The target is a putative DNA-binding transcriptional regulator: MVSKKLIANAEAAASFLTLMGNEKRLLIMIYLADGEMSVGAIAEKVLLSQSALSQHLAKLRALDLVETRRDRQMIYYSCKSDAVRELLSTLDGILGEGELSQMAYRPRRSGT

The starting minibinder is: SPPLSADEMSKPKARLMDIIFNGGPDEEFARLVREYRASMSESDFQELKDFFRDVFDFDLDEYLQ

The predicted pose of the binder on its target:
């Protein structure tokens, strides 16, 4: 059942989903949901150049989805958003055993 | 003098980002910030500050105190 509030917020909801609908930004938020990471560690984990990662992080910061912590010149990011955590939990469910599970990646079985 | 082009501005941005990403020394970062403040016009240095504020929430003025 769809609430009147969600209908009224459809544009904001679409903007949030558009932001999250990028594979690299999704991976960034998946890793940050598990804990704080330095910007250099993020770049290595998601395999992005400094410039490309900076643009993704700026977009995530603009919607207040991440927060930063400074230790001198070092910058650490963490997930600020309960909405992102709920979305990730939902995606995990529907791609794992839910309605969209046929879209899920199925890695080849390694030998036992 | 004319403002720095996007290409000319990209070099100080990249130099400072390299220290942030690779964990270079804080003293080197501070030295570069002060060098750029001294060598750039007020408007060019403001653009550099805005970039680090907007992208990283990083206030370069902390190194100018």
């Amino acid at each position: 059942m769809v609430s009147k509030k969600l209908i009224a917020n459809a544009e904001a909801a679409a903007s949030f989903l558009t932001l999250m609908g990028n594979e690299k930004r999704l991976l960034i938020m998946i890793y940050l949901a598990d804990g704080e990471m330095s910007v250099g560690a993020i770049a290595e984990k998601v395999l992005l150049s400094q410039s490309a990662l900076s643009q993704h992080l700026a977009k995530l910061r603009a919607l207040d989805l991440v927060e930063t912590r400074r230790d001198r010149q070092m910058i650490y990011y963490s997930c600020k958003s309960d909405a992102v955590r709920e979305l990730l939990s939902t995606l995990d469910g529907i791609l794992g055993e839910g309605e969209l599970s046929q879209m899920a990646y199925r890695p080849r079985r390694s030998g036992t | 003098s004319p403002p720095l082009s996007a290409d000319e501005m990209s070099k100080p941005k990249a130099r400072l980002m390299d220290i942030i990403f690779n964990g270079g020394p804080d003293e080197e970062f501070a030295r570069l910030v002060r060098e750029y403040r001294a060598s750039m016009s007020e408007s060019d240095f403001q653009e550099l500050k805005d970039f680090f504020r907007d992208v990283f929430d990083f206030d370069l003025d902390e190194y100018l105190q």

Every structure and binding outcome here is a computed prediction, with no experimental measurement behind it.

Take p.Phe21Pro with p.Phe56Leu. The binder's Phe21, in helix 1, rests against target Val39, Ala43, Gln50 and Leu53, while its Phe56, in helix 3, meets target Ser54 and Ile75. True or false: the variant and its parent, the best design so far, bind about equally? False; predicted binding is far worse, and the parent stays. The variant cannot be placed reliably on the target. Proline may disrupt the helix, and both swaps remove an aromatic ring from the interface.

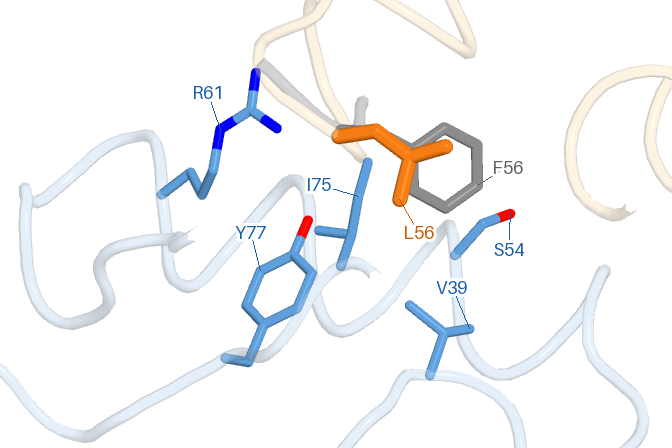
The p.Phe56Leu swap, old side chain gray and new one orange, with target Val39, Ser54, Ile75 and Tyr77 in blue. Each close-up shows one of several predicted models, with close polar atoms joined by dashes; only those that persist from model to model count as bonds in the text.

Next comes p.Phe21Tyr with p.Glu35Lys. Binder Phe21 occupies the patch around target Val39 and Leu53, while binder Glu35, in helix 2, has no lasting contact. Does the pair strengthen binding? No, predicted binding stays about the same, and neither swap is kept. Tyrosine preserves the ring's contacts and adds hydrogen bonds to the backbone of target Gln50 and Ser54 and to the Ser54 side chain. Those bonds may only repay the cost of taking a hydroxyl out of water.

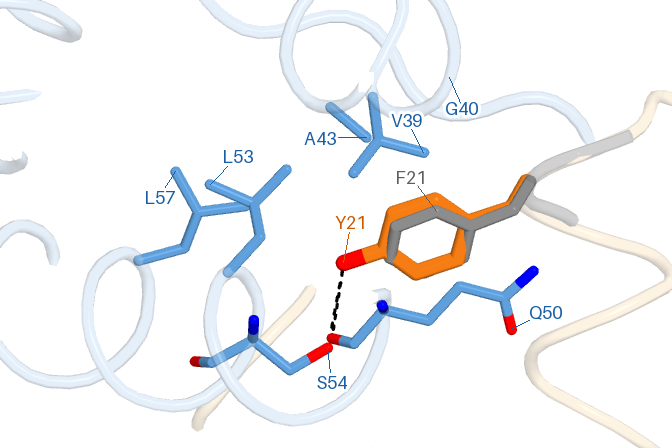
The p.Phe21Tyr swap among target Val39, Ala43, Gln50, Leu53 and Ser54.

Now pair p.Phe21Tyr, on that same patch, with p.Phe58Leu. Binder Phe58 lies in a loop against target Arg70, Gln73 and Ile75. Is this likely to make the binder stickier? Yes, it is predicted to be stickier, and the variant becomes the parent. Tyr21 makes the same hydrogen bonds as in the previous step, Leu58 touches only target Arg70, and binder Phe56 gains target Val39. Perhaps the smaller leucine lets its neighbors settle, though neither swap is tested alone.

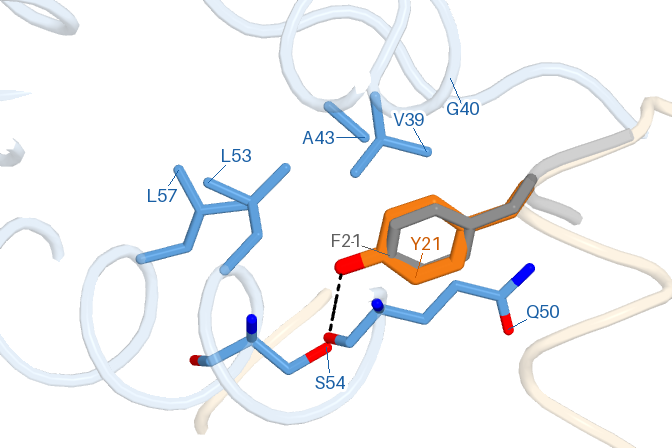
The p.Phe21Tyr swap with target Val39, Gln50, Leu53 and Ser54.

Consider p.Ser10Ala, at a serine in the binder's helix 1 with no regular partner on the target. Does it make a weaker binder? No, computed binding is essentially unchanged, and the parent stays. Alanine finds no partner either, which probably explains the indifference.

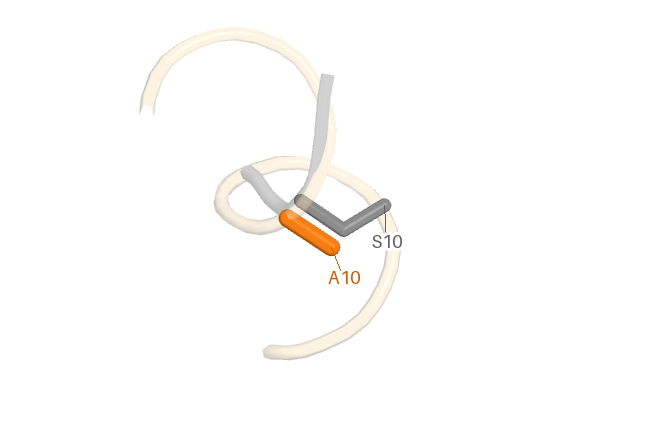
The p.Ser10Ala swap, with no target residue near enough to draw.

In p.Ile20Phe, a ring replaces the helix 1 isoleucine that leans on target Ile75. Would this count as an affinity-maturing swap? No, predicted affinity erodes sharply, and isoleucine stays. Phenylalanine still touches target Ile75 and also reaches Gln73, so the contacts alone do not explain the loss. The site may suit a compact, branched side chain better than a broad ring.

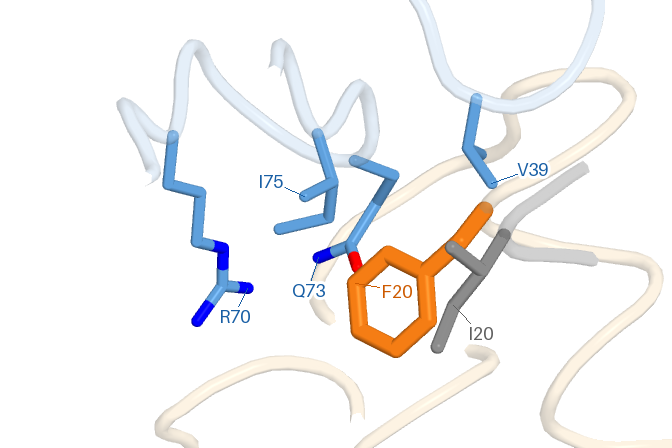
The p.Ile20Phe swap beside target Val39, Arg70, Gln73 and Ile75.

Suppose we swap in p.Lys11Asp, p.Gly23Gln, p.Asp54Glu and p.Val55Ala. Binder Lys11 has no steady partner, and Gly23 grazes target Gln73 and Met74. The backbones of binder Asp54 and Val55 hydrogen-bond to target Arg61 and Tyr77 respectively, and the valine also touches target Ser54. Is that an upgrade? No, it is a large predicted downgrade and is dropped. The backbone bonds survive and Gln23 meets target Met74, but Ala55 loses target Ser54. Lost packing or altered charge could contribute; this step cannot separate them.

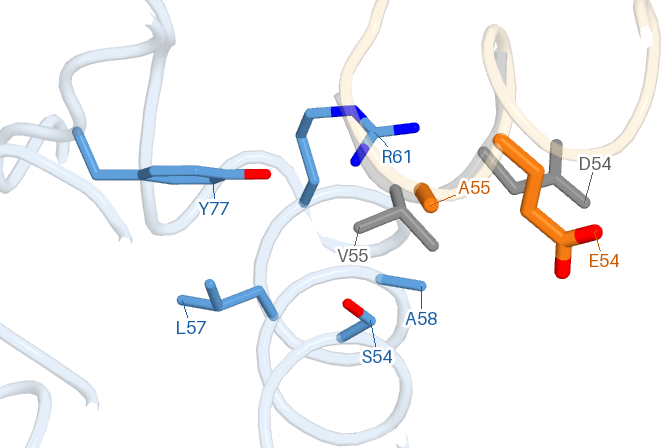
The p.Val55Ala and p.Asp54Glu swaps near target Ser54, Arg61 and Tyr77.

With p.Tyr21Ser, the binder trades the ring that covers target Val39, Ala43, Gln50 and Leu53 for a short side chain that also bears a hydroxyl. True or false: variant and parent bind about equally? False; modelled binding is worse, and tyrosine stays. Ser21 reaches only target Val39. Nearby binder residues pick up contacts, including a backbone hydrogen bond from Ile20 to target Ile75, but these apparently cannot replace the surface the ring buries.

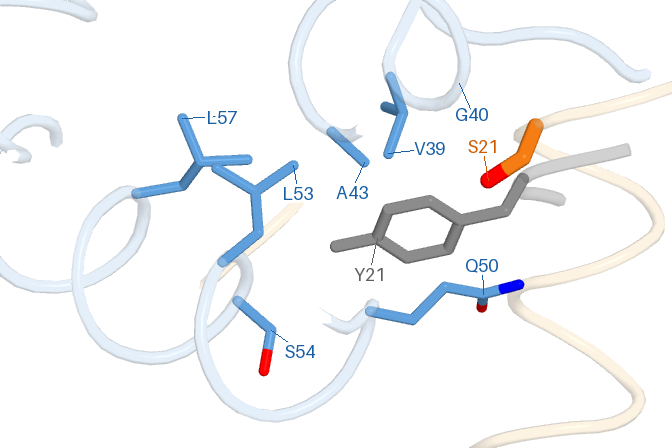
The p.Tyr21Ser swap facing target Val39, Ala43, Gln50 and Leu53.

Turn to p.Phe56Tyr with p.Asp57Leu. In this parent, Phe56 sits against target Val39 and Ile75, while the loop residue Asp57 touches target Thr68 and forms a salt bridge with target Arg61. Do these swaps strengthen binding? No, predicted binding gets much weaker, and both are discarded. No dependable bound arrangement emerges. A hydroxyl among nonpolar side chains and the loss of arginine's polar partner are both plausible costs.

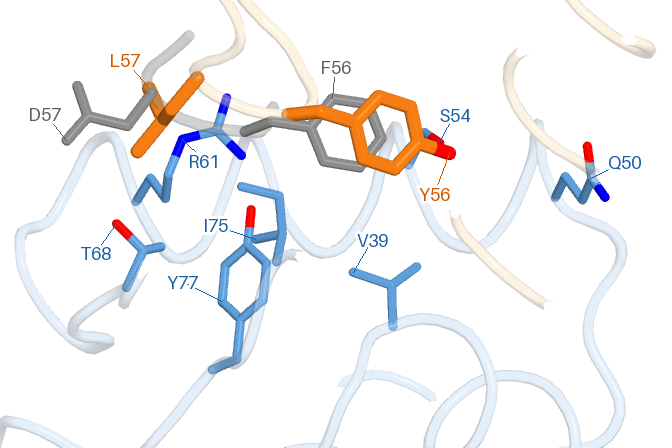
The p.Phe56Tyr and p.Asp57Leu swaps with target Val39, Arg61, Thr68 and Ile75.

This step combines p.Ile20Ser, p.Gly24Gln, p.Val55Thr and p.Asp57Gln. On the target, the isoleucine touches Ile75, the glycine brushes Gln73, the valine meets Ser54 and Tyr77, and the aspartate engages Arg61 and Thr68. Is the binder likely to be stickier? No, it is expected to be far less sticky, so the parent stands. Its position on the target becomes uncertain. Making nonpolar contact residues polar may be the trouble, though no single swap can be blamed.

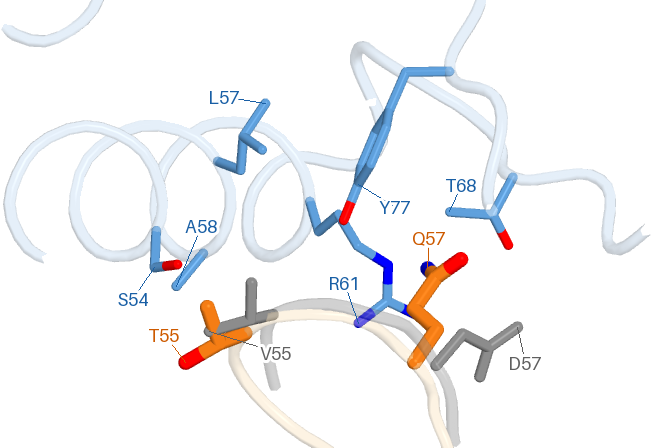
The p.Val55Thr and p.Asp57Gln swaps, laid onto the parent's pose, near target Ser54, Arg61, Thr68 and Tyr77.

Now take p.Tyr21Phe, p.Gly23Gln, p.Arg53Lys and p.Val55Ala. On the target, the tyrosine hydrogen-bonds to Gln50 and Ser54, the glycine skims Gln73 and Met74, the arginine's backbone bonds to Arg61, and the valine meets Ser54 and Tyr77. Is this a weaker binder? No, predicted binding is about level, and the parent is retained. Phe21 covers the patch without the hydrogen bonds, suggesting that the ring matters most. Gln23 touches target Met74, Lys53 keeps the backbone bond, and Ala55 this time holds target Ser54. With p.Gly23Gln and p.Val55Ala tolerated here, suspicion for their earlier loss shifts toward p.Lys11Asp or p.Asp54Glu, without proof.

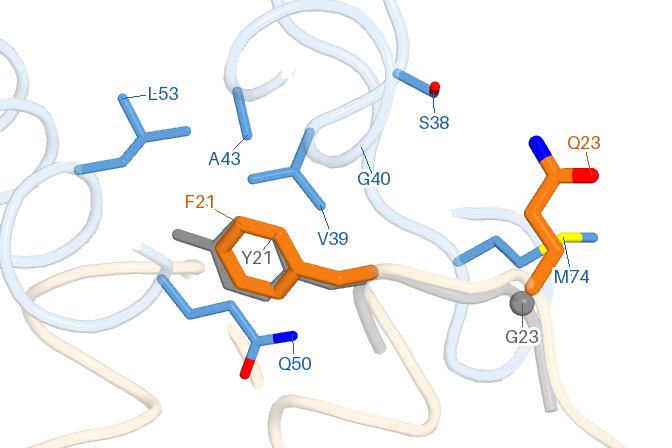
The p.Tyr21Phe and p.Gly23Gln swaps with target Val39, Gly40, Gln50, Leu53 and Met74.

The swap p.Tyr21Glu puts a carboxylate where the ring meets target Val39, Ala43, Gln50 and Leu53. Would it mature affinity? No, computed affinity falls steeply, and tyrosine remains. No convincing complex is found. Burying a charge on this largely nonpolar patch probably costs more than leaving it partly uncovered, as serine does.

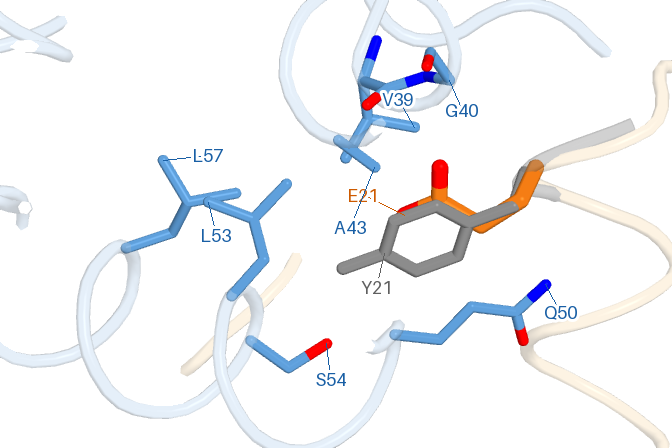
The p.Tyr21Glu swap, laid onto the parent's pose, among target Val39, Ala43, Gln50 and Leu53.

Suppose the swaps are p.Pro12Val, p.Arg53Lys, p.Asp57Asn and p.Tyr63Glu. Binder Pro12, in helix 1, has no lasting contact. Target Arg61 bonds to the backbone of binder Arg53 and pairs with Asp57, while binder Tyr63, in helix 4, hydrogen-bonds to target Arg70. Would that be an upgrade? Yes, a predicted upgrade, and all four enter the parent. Glu63 forms a salt bridge with target Arg70, and both Asn57 and the Lys53 backbone hydrogen-bond to target Arg61. The backbones of binder Pro25 and Glu28 also gain bonds to target Gln73. The new charge pair may help, and Val12, still without a partner, may steady its helix, but neither is isolated.

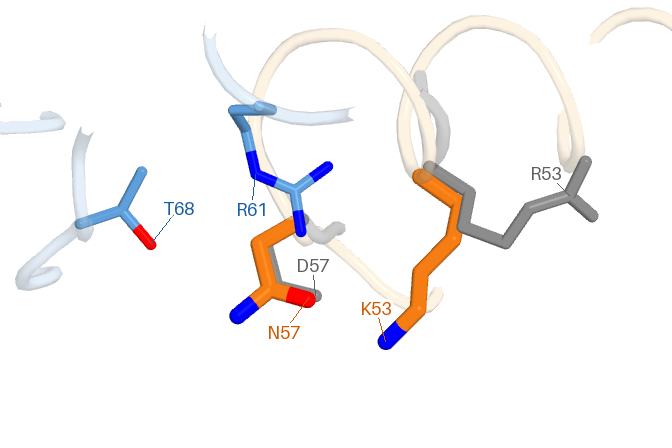
The p.Asp57Asn and p.Arg53Lys swaps beside target Arg61 and Thr68.

Next are p.Asp54Leu and p.Phe56Ser. The backbone of binder Asp54 bonds to target Arg61, and Phe56 now nestles among target Val39, Ile75 and Tyr77. True or false: this variant binds about as well as its parent? False; it is predicted to bind far worse and is set aside. Leu54 keeps the backbone bond, but Ser56 hardly reaches the target, and binder Lys53 and Val55 lose their holds. The ring likely anchors this end of helix 3, although the leucine may share the blame.

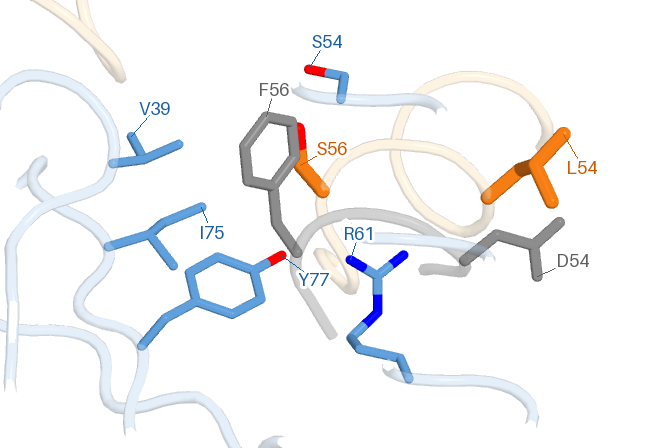
The p.Phe56Ser and p.Asp54Leu swaps with target Val39, Arg61, Ile75 and Tyr77.

Consider p.Met17Leu with p.Phe56Trp. Binder Met17, in helix 1, only brushes target Gln50 and Ser54, while Phe56 contacts target Val39, Ile75 and Tyr77. Does this pair strengthen binding? No, modelled binding is much weaker, and the parent stays. The variant has no reliable docking position. Tryptophan may be too bulky for the site, though an effect of the leucine cannot be excluded.

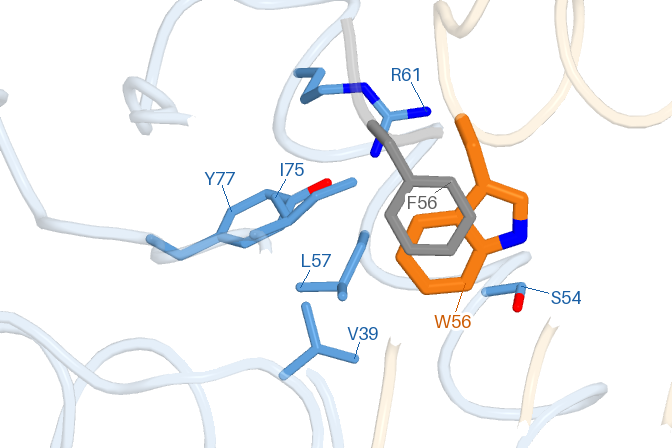
The p.Phe56Trp swap near target Val39, Ser54, Ile75 and Tyr77.

In the step p.Phe51Leu with p.Leu58Glu, the old helix 3 phenylalanine grazes target Ser54, and the old loop leucine lies against target Arg70 and Ile75. Is a stickier binder likely? No, the prediction is far less sticky, and neither swap is kept. The bound structure is too uncertain to read. Glutamate might seem a match for target Arg70, but it could also bring charge against Ile75, and shrinking binder Phe51 may loosen the fold.

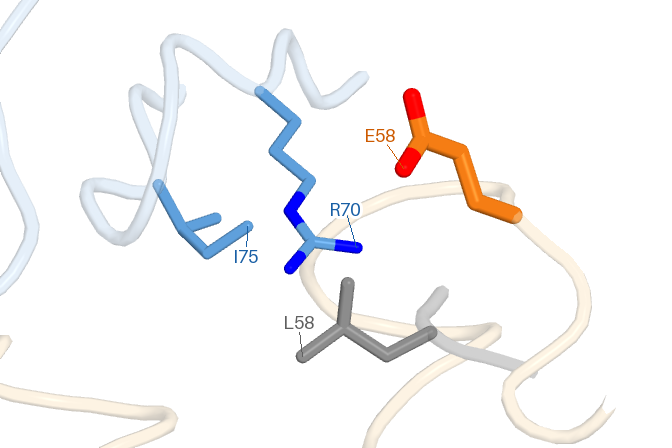
The p.Leu58Glu swap, laid onto the parent's pose, beside target Arg70 and Ile75.

Now try p.Pro25Arg with p.Glu28Arg. Both old residues, in a loop and in helix 2 respectively, hydrogen-bond through their backbones to target Gln73. Does this make a weaker binder? Yes, a much weaker one by prediction, so the parent holds. Arg25 still bonds to target Gln73 but sits near the positive charge of target Arg70, while Arg28 has no steady contact. Binder Ile19, Ile20 and Gly24 lose contacts too. Repulsion and a shifted loop plausibly outweigh the polar bonds gained elsewhere.

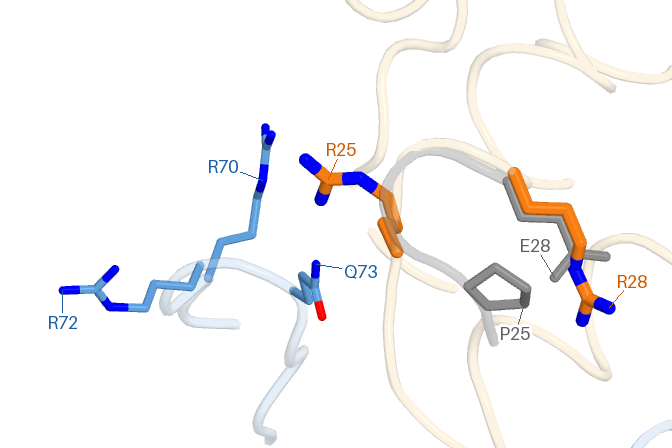
The p.Pro25Arg and p.Glu28Arg swaps, with the parent laid onto the new pose, near target Arg70, Arg72 and Gln73.

The next step joins p.Phe56Tyr to p.Leu58Pro. The phenylalanine touches target Val39, Ile75 and Tyr77, and the leucine touches target Arg70 and Ile75. Would these be affinity-maturing swaps? No, expected affinity drops greatly, and both are rejected. No trustworthy binding mode appears. Tyrosine at binder position 56 again accompanies a large loss, hinting that its hydroxyl fits poorly, but proline could also distort the loop.

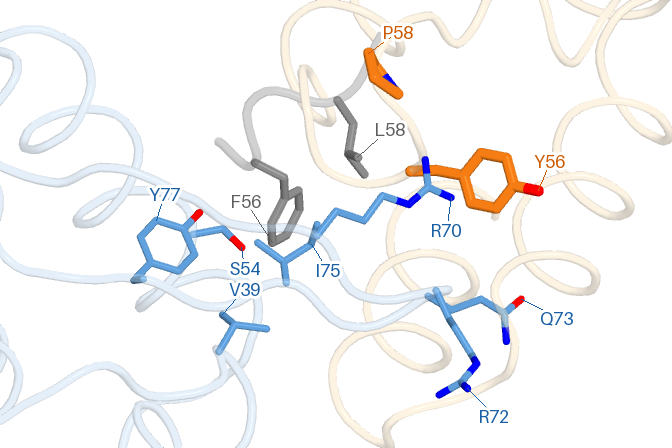
The p.Phe56Tyr and p.Leu58Pro swaps, laid onto the parent's pose, with target Val39, Arg70, Ile75 and Tyr77.

Suppose we swap in p.Glu35Lys alone, at the helix 2 glutamate that has no lasting partner on the target. Is that an upgrade? Yes, predicted binding improves, and this becomes the parent. Lys35 has no partner either, yet binder Met17 and Asp18 now engage target Gln50, and Tyr21 regains its bond to the backbone of target Ser54. Any effect is presumably indirect and may depend on the surrounding sequence, since the same swap brings no gain alongside p.Phe21Tyr in the starting design.

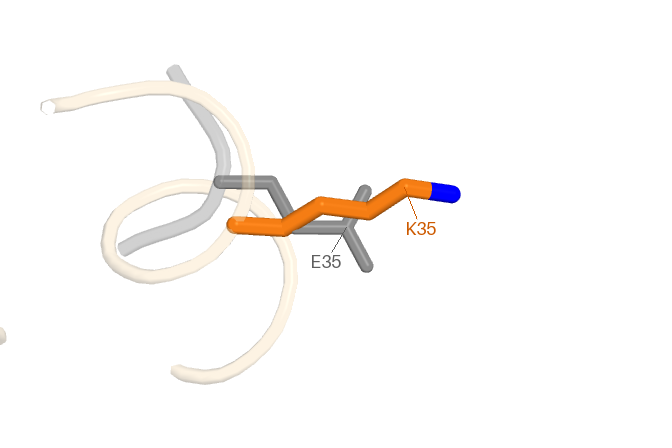
The p.Glu35Lys swap, with no target residue close enough to show.

Take p.Asp18Leu with p.Ile20Glu, both in helix 1. The aspartate hydrogen-bonds to target Gln50, and the isoleucine rests on target Ile75. True or false: variant and parent bind about equally? False; computed binding is far worse, and the parent stays. The variant finds no clear seat on the target. Either mismatch could be responsible, since leucine's side chain cannot make the hydrogen bond and glutamate brings charge to a nonpolar contact.

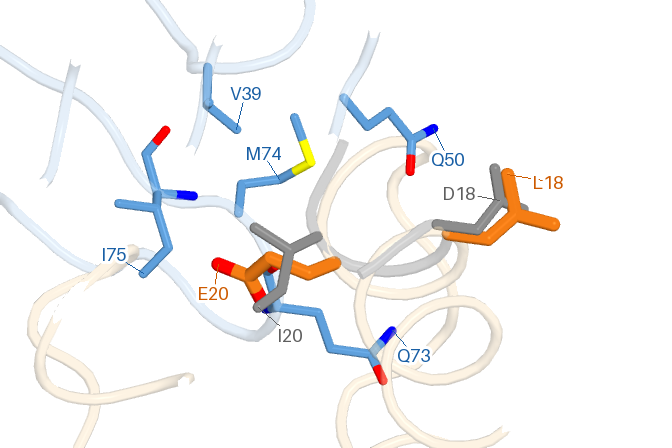
The p.Ile20Glu and p.Asp18Leu swaps, laid onto the parent's pose, near target Val39, Gln50, Gln73 and Ile75.

The best design overall carries p.Pro12Val, p.Phe21Tyr, p.Glu35Lys, p.Arg53Lys, p.Asp57Asn, p.Phe58Leu and p.Tyr63Glu. It is predicted to bind far better than the starting design, with a confidently modelled interface.

Its sequence is: SPPLSADEMSKVKARLMDIIYNGGPDEEFARLVRKYRASMSESDFQELKDFFKDVFNLDLDEELQ

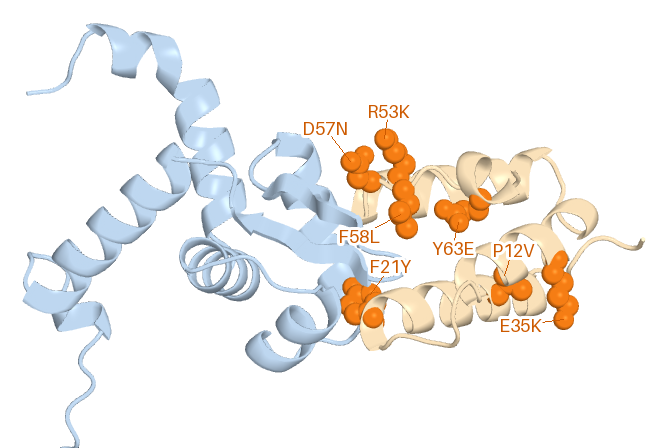
The whole final complex, target pale blue and binder pale orange, with side chains that differ from the start as orange spheres.

So what does this target want from a binder? The predictions favor a nonpolar center with closely fitted shapes. Binder position 21 does best with an aromatic ring, tyrosine or phenylalanine, over target Val39, Ala43, Gln50 and Leu53. Position 20 favors isoleucine against target Ile75. Position 56 appears to need phenylalanine among target Val39, Ile75 and Tyr77, although every replacement there comes with another swap. Leucine serves at position 58, beside target Arg70 and Ile75.

Around that center, the favored design offers polar partners: Asp18 for target Gln50, Asn57 for target Arg61, Glu63 for target Arg70, and backbone hydrogen bonds for target Arg61, Gln73 and Tyr77. Their individual worth is less certain, and a residue off the interface, such as binder Lys35, can matter too.

On the binder, the predictions argue most directly against a small or negatively charged residue at 21 and a bulky ring at 20. From combined swaps, they also caution against resizing Phe56, making position 20 or 58 polar, putting proline at 21 or 58, and bringing positive charge close to the target's Arg70.